Antibody Fv substitutions against ThiS

The target is the thiamine biosynthesis protein ThiS from Chloroflexota.

Target sequence: MDTVKIVLRDQEYEVKSGMTLRDALTKLGINRESVLATRQGELITDDEILRPGETIRLVAVISGG

Starting Fv (heavy chain H: and light chain L:, each numbered sequentially): VH: QVQLVQSGAEVKKPGSSVKVSCKASGGSISESAISWVRQAPGQGLEWMGWIDPKRGKTNYAQKFQGRVIITADESSNTAYMELNSLKSEDTAVYYCAKAWKTIIAWDDRIIVDRLLIWGQGTMVTVSS VL: DIVLTQTPLSLPVSLGDQASISCRSSQSLLDSDGNNSLHWYLQKPGQSPKLLIYKASNRASGVPDRFSGSGSGTDFTLKISRVEAEDLGVYFCSQSTDSSTITFGAGTKLELK

Here is the predicted structure of the unmutated complex.
């Protein structure tokens, strides 16, 4: 598959691979400063390139800190 | 966790309409699709339709097309199902349920999937 | 519309038995990702249905590992390795492959002999 799944809460987005996570979040309208991203349970930065067939999980950052 | 609380039981006459509410707490209804399913006494489950509140899109089961109207109000975090021209066969428990939603980014398509969290159900009795 | 046929409609068991429930679809439920959009719900007496298994074989959160789902395409099975009292109720399969329709099987009542 040349697509990537990005999961936030109880919904997911399917985007094309090969872009950075930053570009994907921008296309999806997700504020990159409002989320943390993991790949297979490991934190990743938003300059990571999205790989075909993977799932990236986002966790919302709680404001106030 | 998200919880769905539905409005109370109703007794209706044939030919009338009913509108059941489904209020979400612990999360926004805009982050999911809301599906409506009914169950006649002693019977199985019957899907009626869903709404994607964020995009305002609805999809109705063919059986209910023209009789059912599903709406959502993001400001009150509440979904509604209205069923018109009630018949005795419409006597059932009506459930709302939060569904997993997938957004296909390049063609803006929505896939509504498994029902994650169900409301407690609303009994609607249609009798003369 | 996609029709789901469950067998048996009633399944009497003793506690500790293995139970097996079949769901057959009139059309393939395989989606473009290679997943089967077939889900299982349990409705205990007096309660709302609850998601048990999604996409044929994935257990929902909090579901014990004595529940397993298998199958692909048109033939699906739910198995309970050792039935407990809390497992009694009606099991429904459901499909969501075509987002324009969602359908349910007629249900299988798991009950004590």
């Amino acid at each position: 598959m040349d697509t990537v799944k990005i999961v936030l809460r109880d919904q997911e987005y399917e985007v094309k691979s090969g872009m950075t996570l930053r570009d994907a979040l921008t296309k999806l309208g997700i504020n990159r400063e409002s989320v943390l991203a993991t790949r297979q349970g490991e934190l990743i930065t938003d300059d990571e390139i999205l790989r075909p067939g993977e799932t990236i999980r986002l966790v919302a950052v709680i404001s106030g800190g | 966790q998200v919880q769905l609380v539905q409005s109370g039981a109703e007794v209706k006459k044939p030919g009338s309409s009913v509108k059941v509410s489904c209020k979400a707490s612990g999360g926004s209804i805009s982050e999911s699709a809301i599906s409506w399913v009914r169950q006649a006494p002693g019977q199985g489950l019957e899907w009626m339709g869903w709404i994607d509140p964020k995009r305002g899109k609805t999809n109705y089961a063919q059986k209910f097309q023209g009789r059912v109207i599903i709406t959502a109000d993001e400001s009150s975090n509440t979904a509604y199902m209205e069923l018109n021209s009630l018949k005795s066969e419409d006597t059932a428990v009506y459930y709302c349920a939060k569904a997993w939603k997938t957004i296909i980014a390049w063609d803006d398509r929505i896939i509504v999937d498994r029902l994650l969290i169900w409301g407690q159900g609303t009994m609607v009795t249609v009798s003369s | 519309d996609i029709v789901l046929t469950q067998t048996p409609l009633s399944l009497p068991v003793s506690l500790g038995d293995q139970a097996s429930i079949s769901c057959r679809s009139s059309q393939s439920l395989l989606d473009s990702d290679g997943n089967n959009s077939l889900h299982w719900y349990l409705q205990k007496p007096g309660q709302s249905p609850k998601l048990l298994i999604y996409k044929a074989s994935n257990r929902a959160s909090g579901v014990p590992d004595r529940f397993s789902g298998s199958g692909s395409g048109t033939d699906f099975t739910l198995k309970i390795s050792r039935v407990e009292a809390e497992d009694l109720g009606v099991y429904f399969c459901s499909q969501s492959t075509d987002s324009s329709t969602i359908t349910f099987g007629a249900g299988t009542k798991l009950e004590l002999k």

All structures and binding effects here come from computation, not measurement.

For the H:K101→P variant, we'd expect binding to be much weaker than the starting design's. H:K101, in CDR-H3, lies against target Q11 and forms a backbone hydrogen bond with target E12. The variant has no reliable docked position, plausibly because proline lacks an amide hydrogen and restricts the backbone.

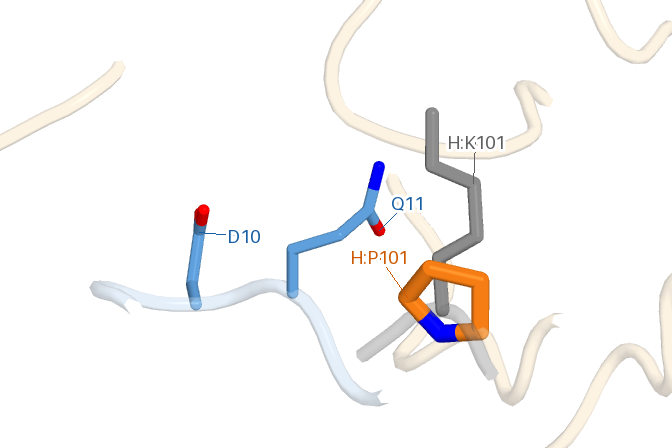
H:K101→P near target D10 and Q11, with the old side chain gray, the new one orange and target residues blue. In every panel, a dashed line is a polar contact in that particular model; the description keeps to bonds found in a majority of the models.

Introduce H:T102→P/L:D33→P and what you get is a steep decline in predicted binding. H:T102 hydrogen-bonds to target E12, while L:D33 in CDR-L1 forms a salt bridge with target K5. Proline offers neither interaction, and the binding mode becomes uncertain. Either substitution could be responsible.

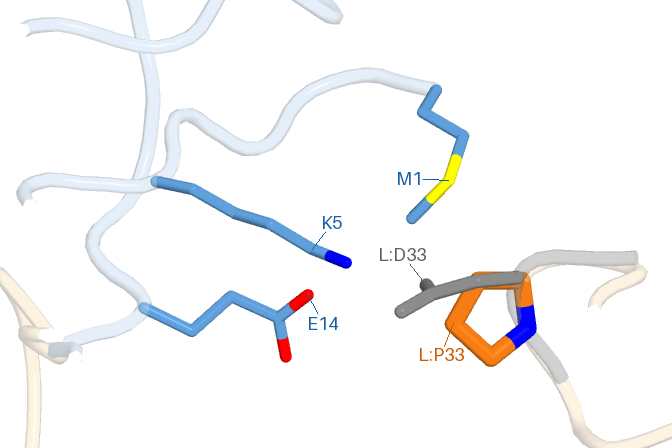
L:D33→P overlaid on the earlier pose, with target M1, K5 and E14.

According to the prediction, H:L116→H makes the binder worse at holding the target. Histidine touches target D10 just as leucine does, but H:K98 stops resting against that aspartate. The new ring may unsettle the base of CDR-H3.

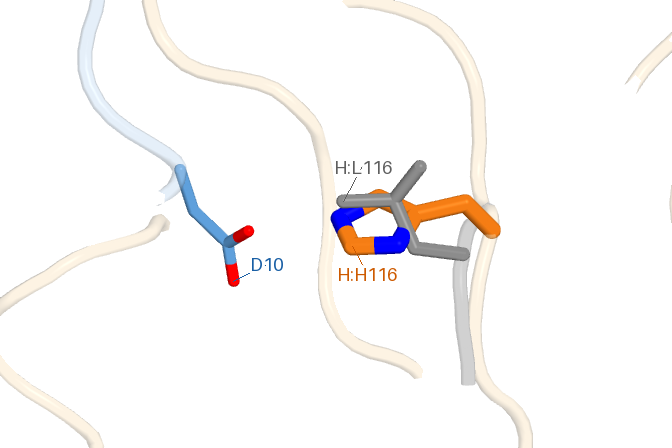
H:L116→H beside target D10.

For H:W106→P/L:K55→L, we'd expect binding far below the running best's. Leucine removes a positive charge near target K5, which seems harmless, but proline replaces a broad ring covering target T3, E14, V15 and K16. No convincing complex emerges. Losing the ring is the likelier cause, though it isn't tested alone.

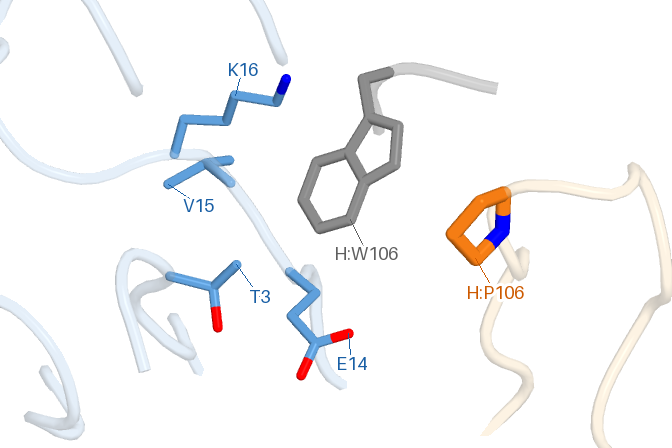
H:W106→P overlaid on the earlier pose, with target T3, E14, V15 and K16.

Introduce H:A105→R/L:D33→N and predicted binding drops sharply, with no dependable pose. H:A105 pairs its backbone with target E14, and arginine there may be too long or too charged. Asparagine meanwhile gives up the charge that attracts target K5.

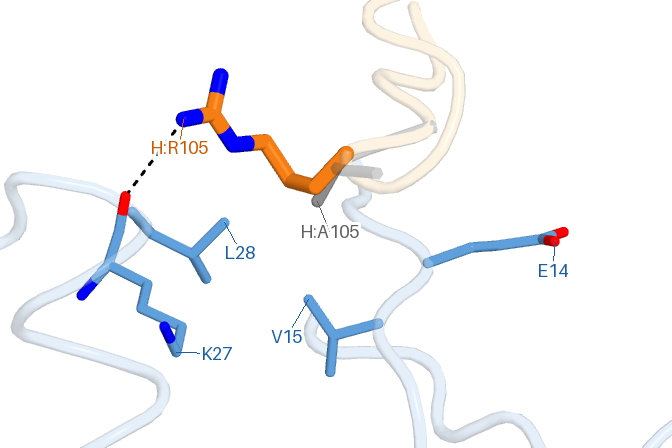
H:A105→R with target E14, V15, K27 and L28.

According to the prediction, H:W106→Y/H:D113→S makes the binder better at holding the target. Tyrosine covers the same four target residues as tryptophan and adds a hydrogen bond to target E14, although H:W100 loses its bond to target E12. Neither residue at H:113 makes steady contact, so tyrosine is the more visible explanation, but serine could help indirectly. Both carry forward into the running best.

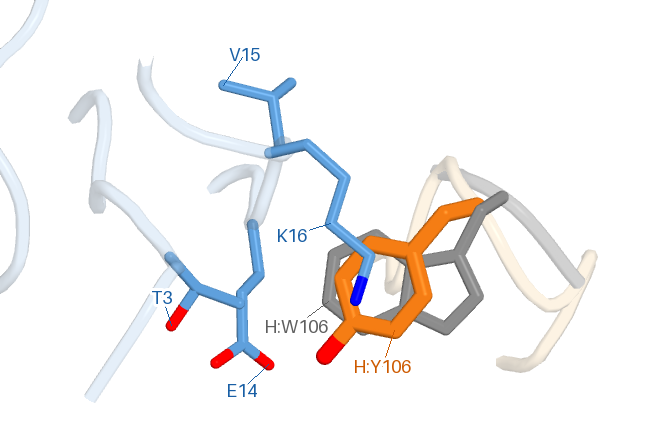
H:W106→Y with target T3, E14, V15 and K16.

For H:K101→F/H:T102→D, we'd expect much weaker binding than the running best's. The variant finds no trustworthy placement. Phenylalanine may crowd the backbone pairing, and aspartate puts a negative charge where threonine hydrogen-bonds to the negative target E12.

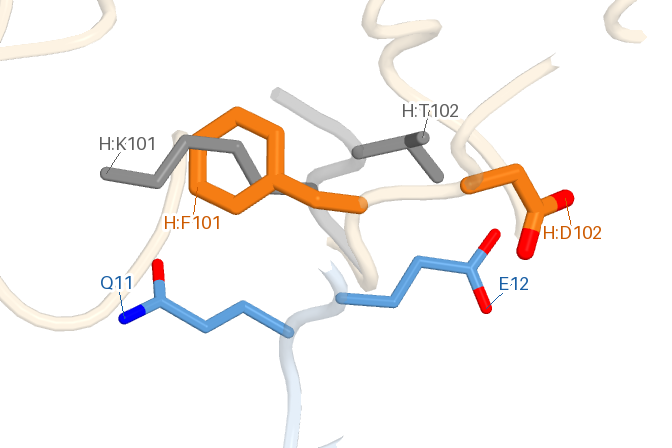
H:K101→F/H:T102→D overlaid on the earlier pose, with target Q11 and E12.

Introduce H:S32→H and the modelled result is a decline in binding. Neither serine nor histidine at this CDR-H1 position touches the target steadily, while H:W100 loses contact with target V7. In this setting the larger side chain may nudge CDR-H3 without gaining a partner.

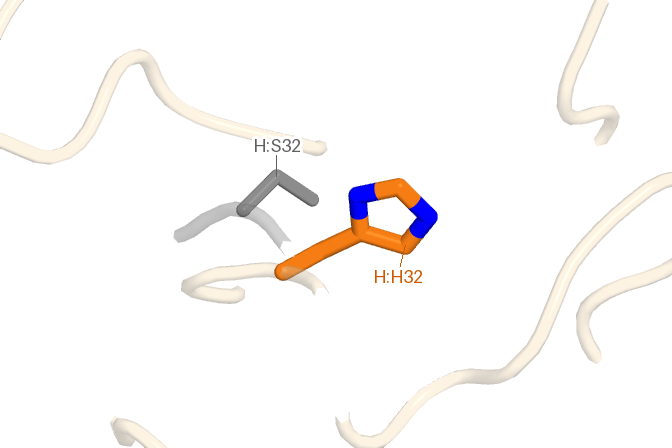
H:S32→H, with no target residue close enough to draw.

According to the prediction, L:D33→I loosens the binder's hold. Isoleucine only grazes target M1 and E14, and the salt bridge to target K5 is gone. That attraction apparently outweighs the drawback of keeping an aspartate near E14.

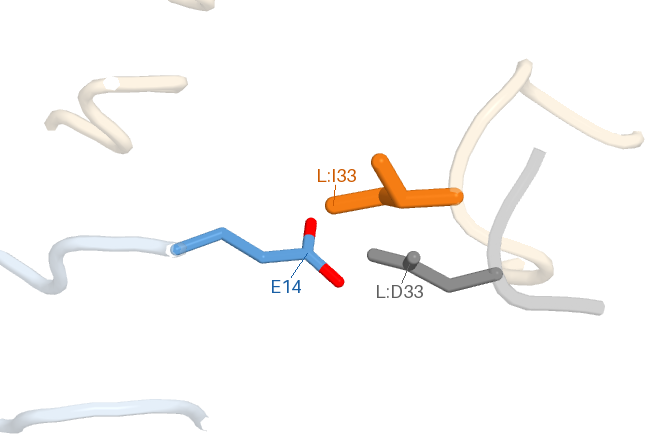
L:D33→I near target E14, with the old binder overlaid on the new pose.

For H:A99→K/H:T102→R, we'd expect binding to be far weaker than the running best's. H:A99 only brushes target D10, and H:T102 bonds to target E12. Positive charges look like natural partners for those acids, yet no credible pose results. Two long side chains may simply not fit here.

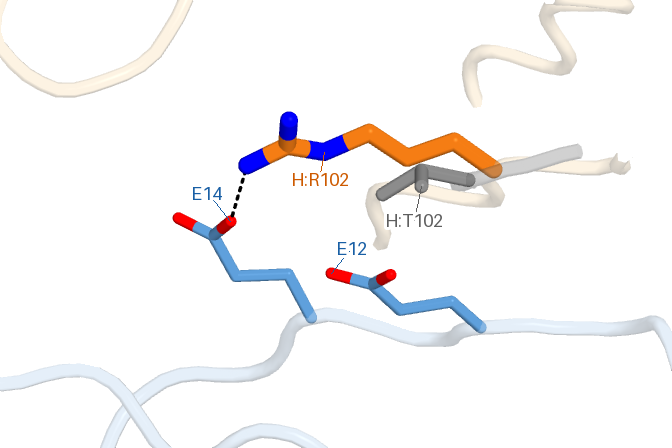
H:T102→R with target E12 and E14.

Introduce H:K101→A/H:A105→V and you get an improvement in predicted binding. Alanine gives up lysine's contact with target Q11, but its backbone now bonds to both D10 and E12. Valine keeps the backbone bond to target E14 and adds packing against Y13, E14, V15 and K27. Its branched shape suits an extended strand, which may help CDR-H3 lie along the target's own strand. Nearby, H:W100 regains its bond to target E12 and H:I103 picks up Q11, while H:I104 slips off E14. Both substitutions join the running best.

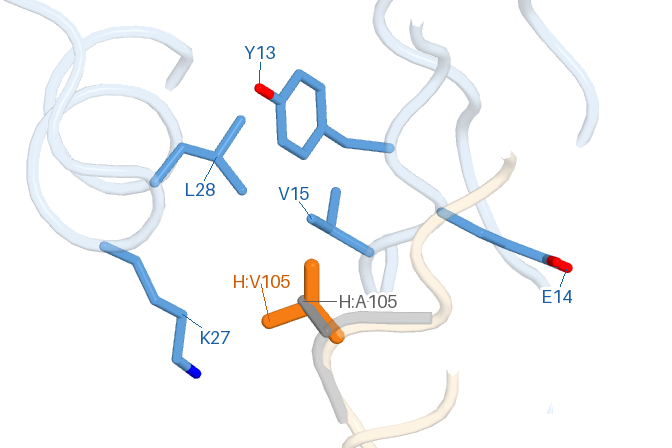
H:A105→V with target Y13, E14, V15, K27 and L28.

According to the prediction, H:W100→R/H:Y106→D makes the binder much worse at holding the target. Each newcomer forms a salt bridge, arginine with target E12 and aspartate with target K27. However, H:100 leaves target V7, and H:106 leaves T3, E14 and V15. Exposed charge pairs are probably poor compensation for the surface that two aromatic rings bury.

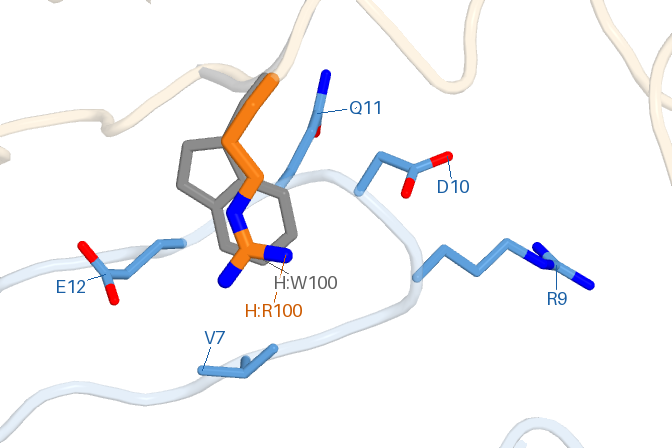
H:W100→R with target V7, R9, D10, Q11 and E12.

For H:S30→I/H:Y106→G, we'd expect binding far below the running best's, and the docking is unresolved. H:S30 hardly reaches target Q11, so suspicion falls mainly on glycine, which removes tyrosine's packing and its hydrogen bond to target E14 while making the loop more flexible.

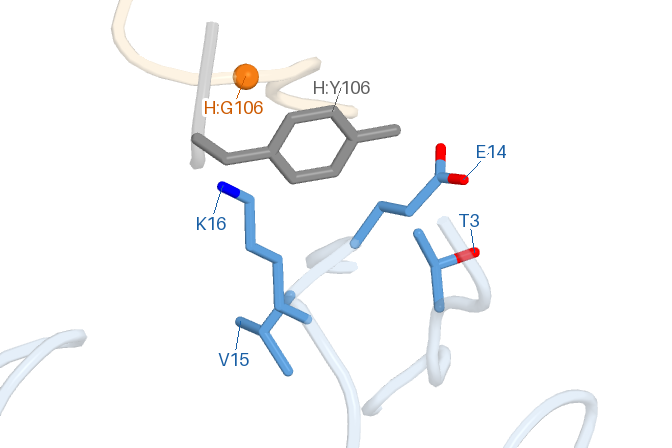
H:Y106→G overlaid on the earlier pose, with target T3, E14, V15 and K16.

Introduce H:R55→Y/H:V105→A and predicted binding declines. In CDR-H2, tyrosine trades arginine's hydrogen bond to target Q11 for packing on Y13 and a bond to the L28 backbone, and H:D52 and H:K54 gain bonds too. Alanine keeps the backbone pairing with target E14 but sheds all of valine's packing. That fits valine being useful, though the two effects aren't separated.

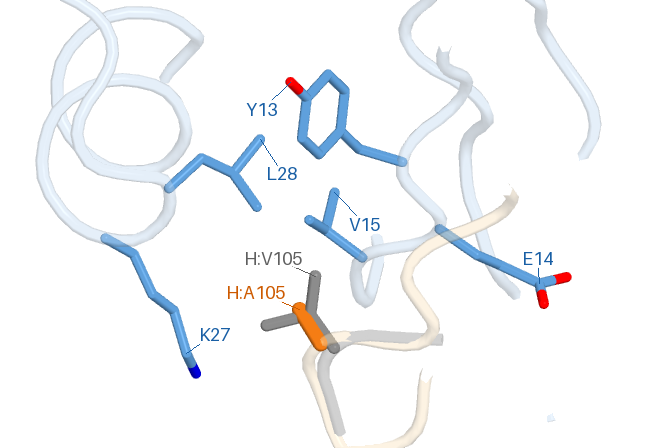
H:V105→A with target Y13, E14, V15, K27 and L28.

According to the prediction, H:S32→H on the current background makes the binder better at holding the target. Serine now sits just within reach of target D10 and Q11, and histidine both packs against D10 and hydrogen-bonds to it. H:E31 gains a backbone bond to target Q11, while H:E31 packing on R9, H:L116 packing on D10 and the H:W100 bond to E12 are lost. This same substitution was unfavorable earlier, so H:K101→A/H:A105→V has presumably shifted the fit enough to give histidine a partner. It becomes part of the running best.

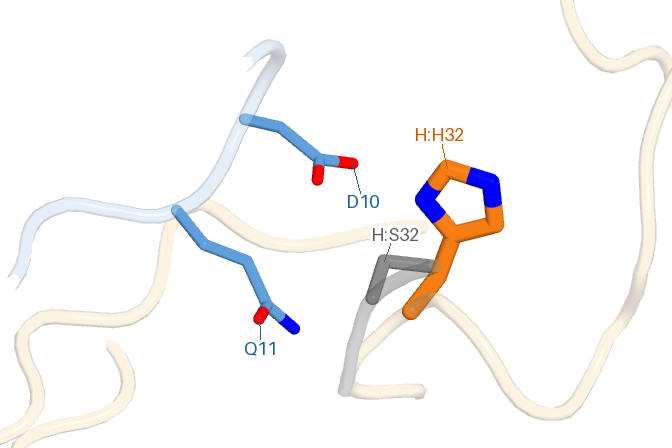
H:S32→H with target D10 and Q11.

For H:R55→K, we'd expect binding to be much weaker than the running best's. Arginine by now hydrogen-bonds to both target Q11 and Y13, whereas lysine holds neither. H:H32 also loses its grip on target D10. Since the charge is unchanged, the reach and multiple donors of the guanidinium group seem to be what matters.

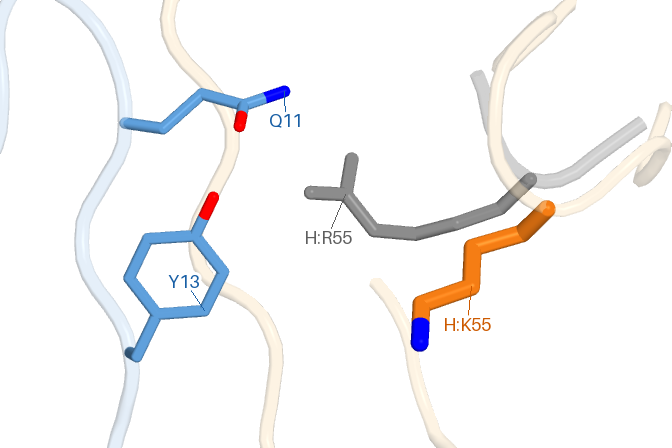
H:R55→K with target Q11 and Y13.

Introduce H:T102→Y/H:Y106→K and the prediction is a decline in binding. Tyrosine at H:102 still touches target E12 but lacks threonine's hydrogen bond, and lysine at H:106 makes no lasting contact. H:W100 recovers its bond to E12, which apparently cannot offset these losses.

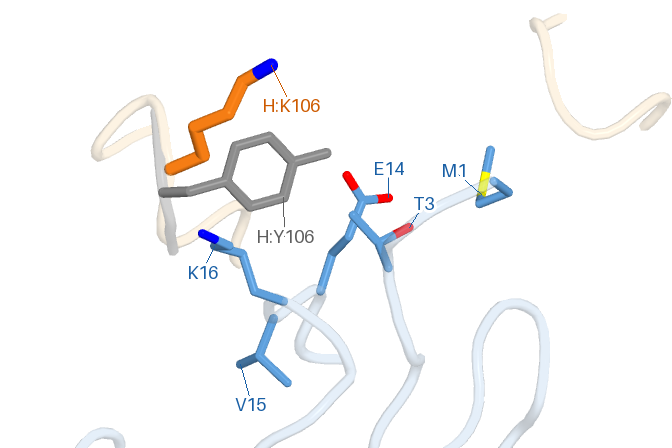
H:Y106→K with target M1, T3, E14, V15 and K16.

According to the prediction, H:A33→L/H:W100→F leaves the binder worse at holding the target. Leucine, like alanine, merely skims target Q11. Phenylalanine keeps target D10 and E12 but falls short of V7. H:R55 also loses both hydrogen bonds and H:H32 its packing on D10, so the smaller ring or the bulkier leucine may disturb the neighboring loops.

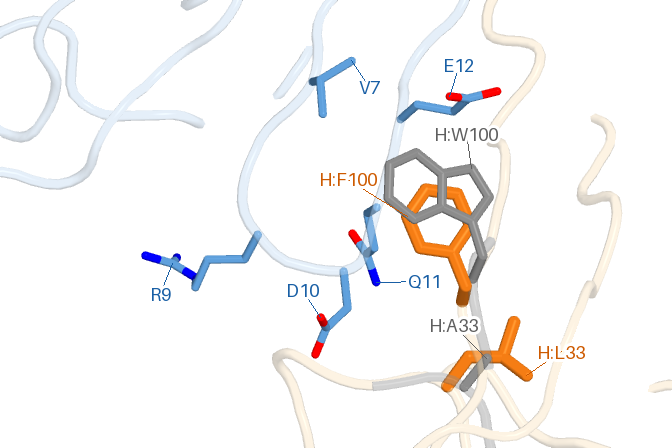
H:A33→L/H:W100→F with target V7, R9, D10, Q11 and E12.

The best design overall carries H:S32→H/H:K101→A/H:A105→V/H:W106→Y/H:D113→S. It is predicted to bind far better than the start, with a confidently modelled interface.

Final sequence: VH: QVQLVQSGAEVKKPGSSVKVSCKASGGSISEHAISWVRQAPGQGLEWMGWIDPKRGKTNYAQKFQGRVIITADESSNTAYMELNSLKSEDTAVYYCAKAWATIIVYDDRIIVSRLLIWGQGTMVTVSS VL: DIVLTQTPLSLPVSLGDQASISCRSSQSLLDSDGNNSLHWYLQKPGQSPKLLIYKASNRASGVPDRFSGSGSGTDFTLKISRVEAEDLGVYFCSQSTDSSTITFGAGTKLELK

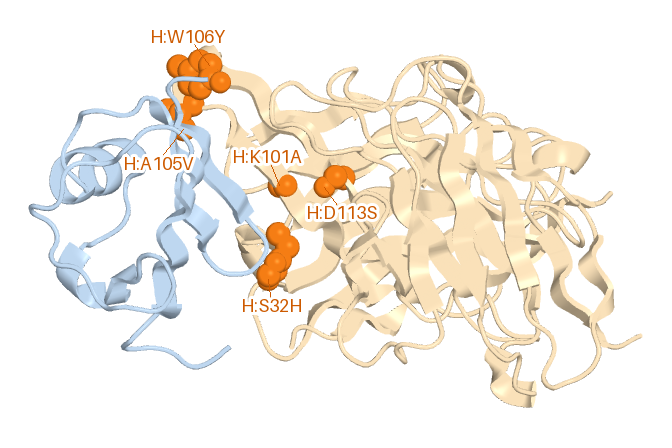
The final complex, with the target pale blue, the binder pale orange and side chains that differ from the start as orange spheres.

For this target, the predictions favor a CDR-H3 that pairs backbone to backbone with target D10, E12 and E14, through H:A101, H:I103 and H:V105. That stretch does best with a small residue at H:101, threonine at H:102 to hydrogen-bond with target E12, and a compact hydrophobic side chain at H:105 against target Y13, V15 and K27. Aromatic rings flank it, with H:W100 reaching target V7 and H:Y106 covering T3 and E14 through K16.

Around that core, the predictions favor specific polar partners: H:K98 for target D10, H:R55 for Q11 and Y13, and L:D33 for K5. Histidine at H:32 is favored only once it can reach D10. They argue against proline in the pairing stretch, bulky or newly charged residues within it, trading either aromatic ring for a charge, and treating lysine as a stand-in for H:R55.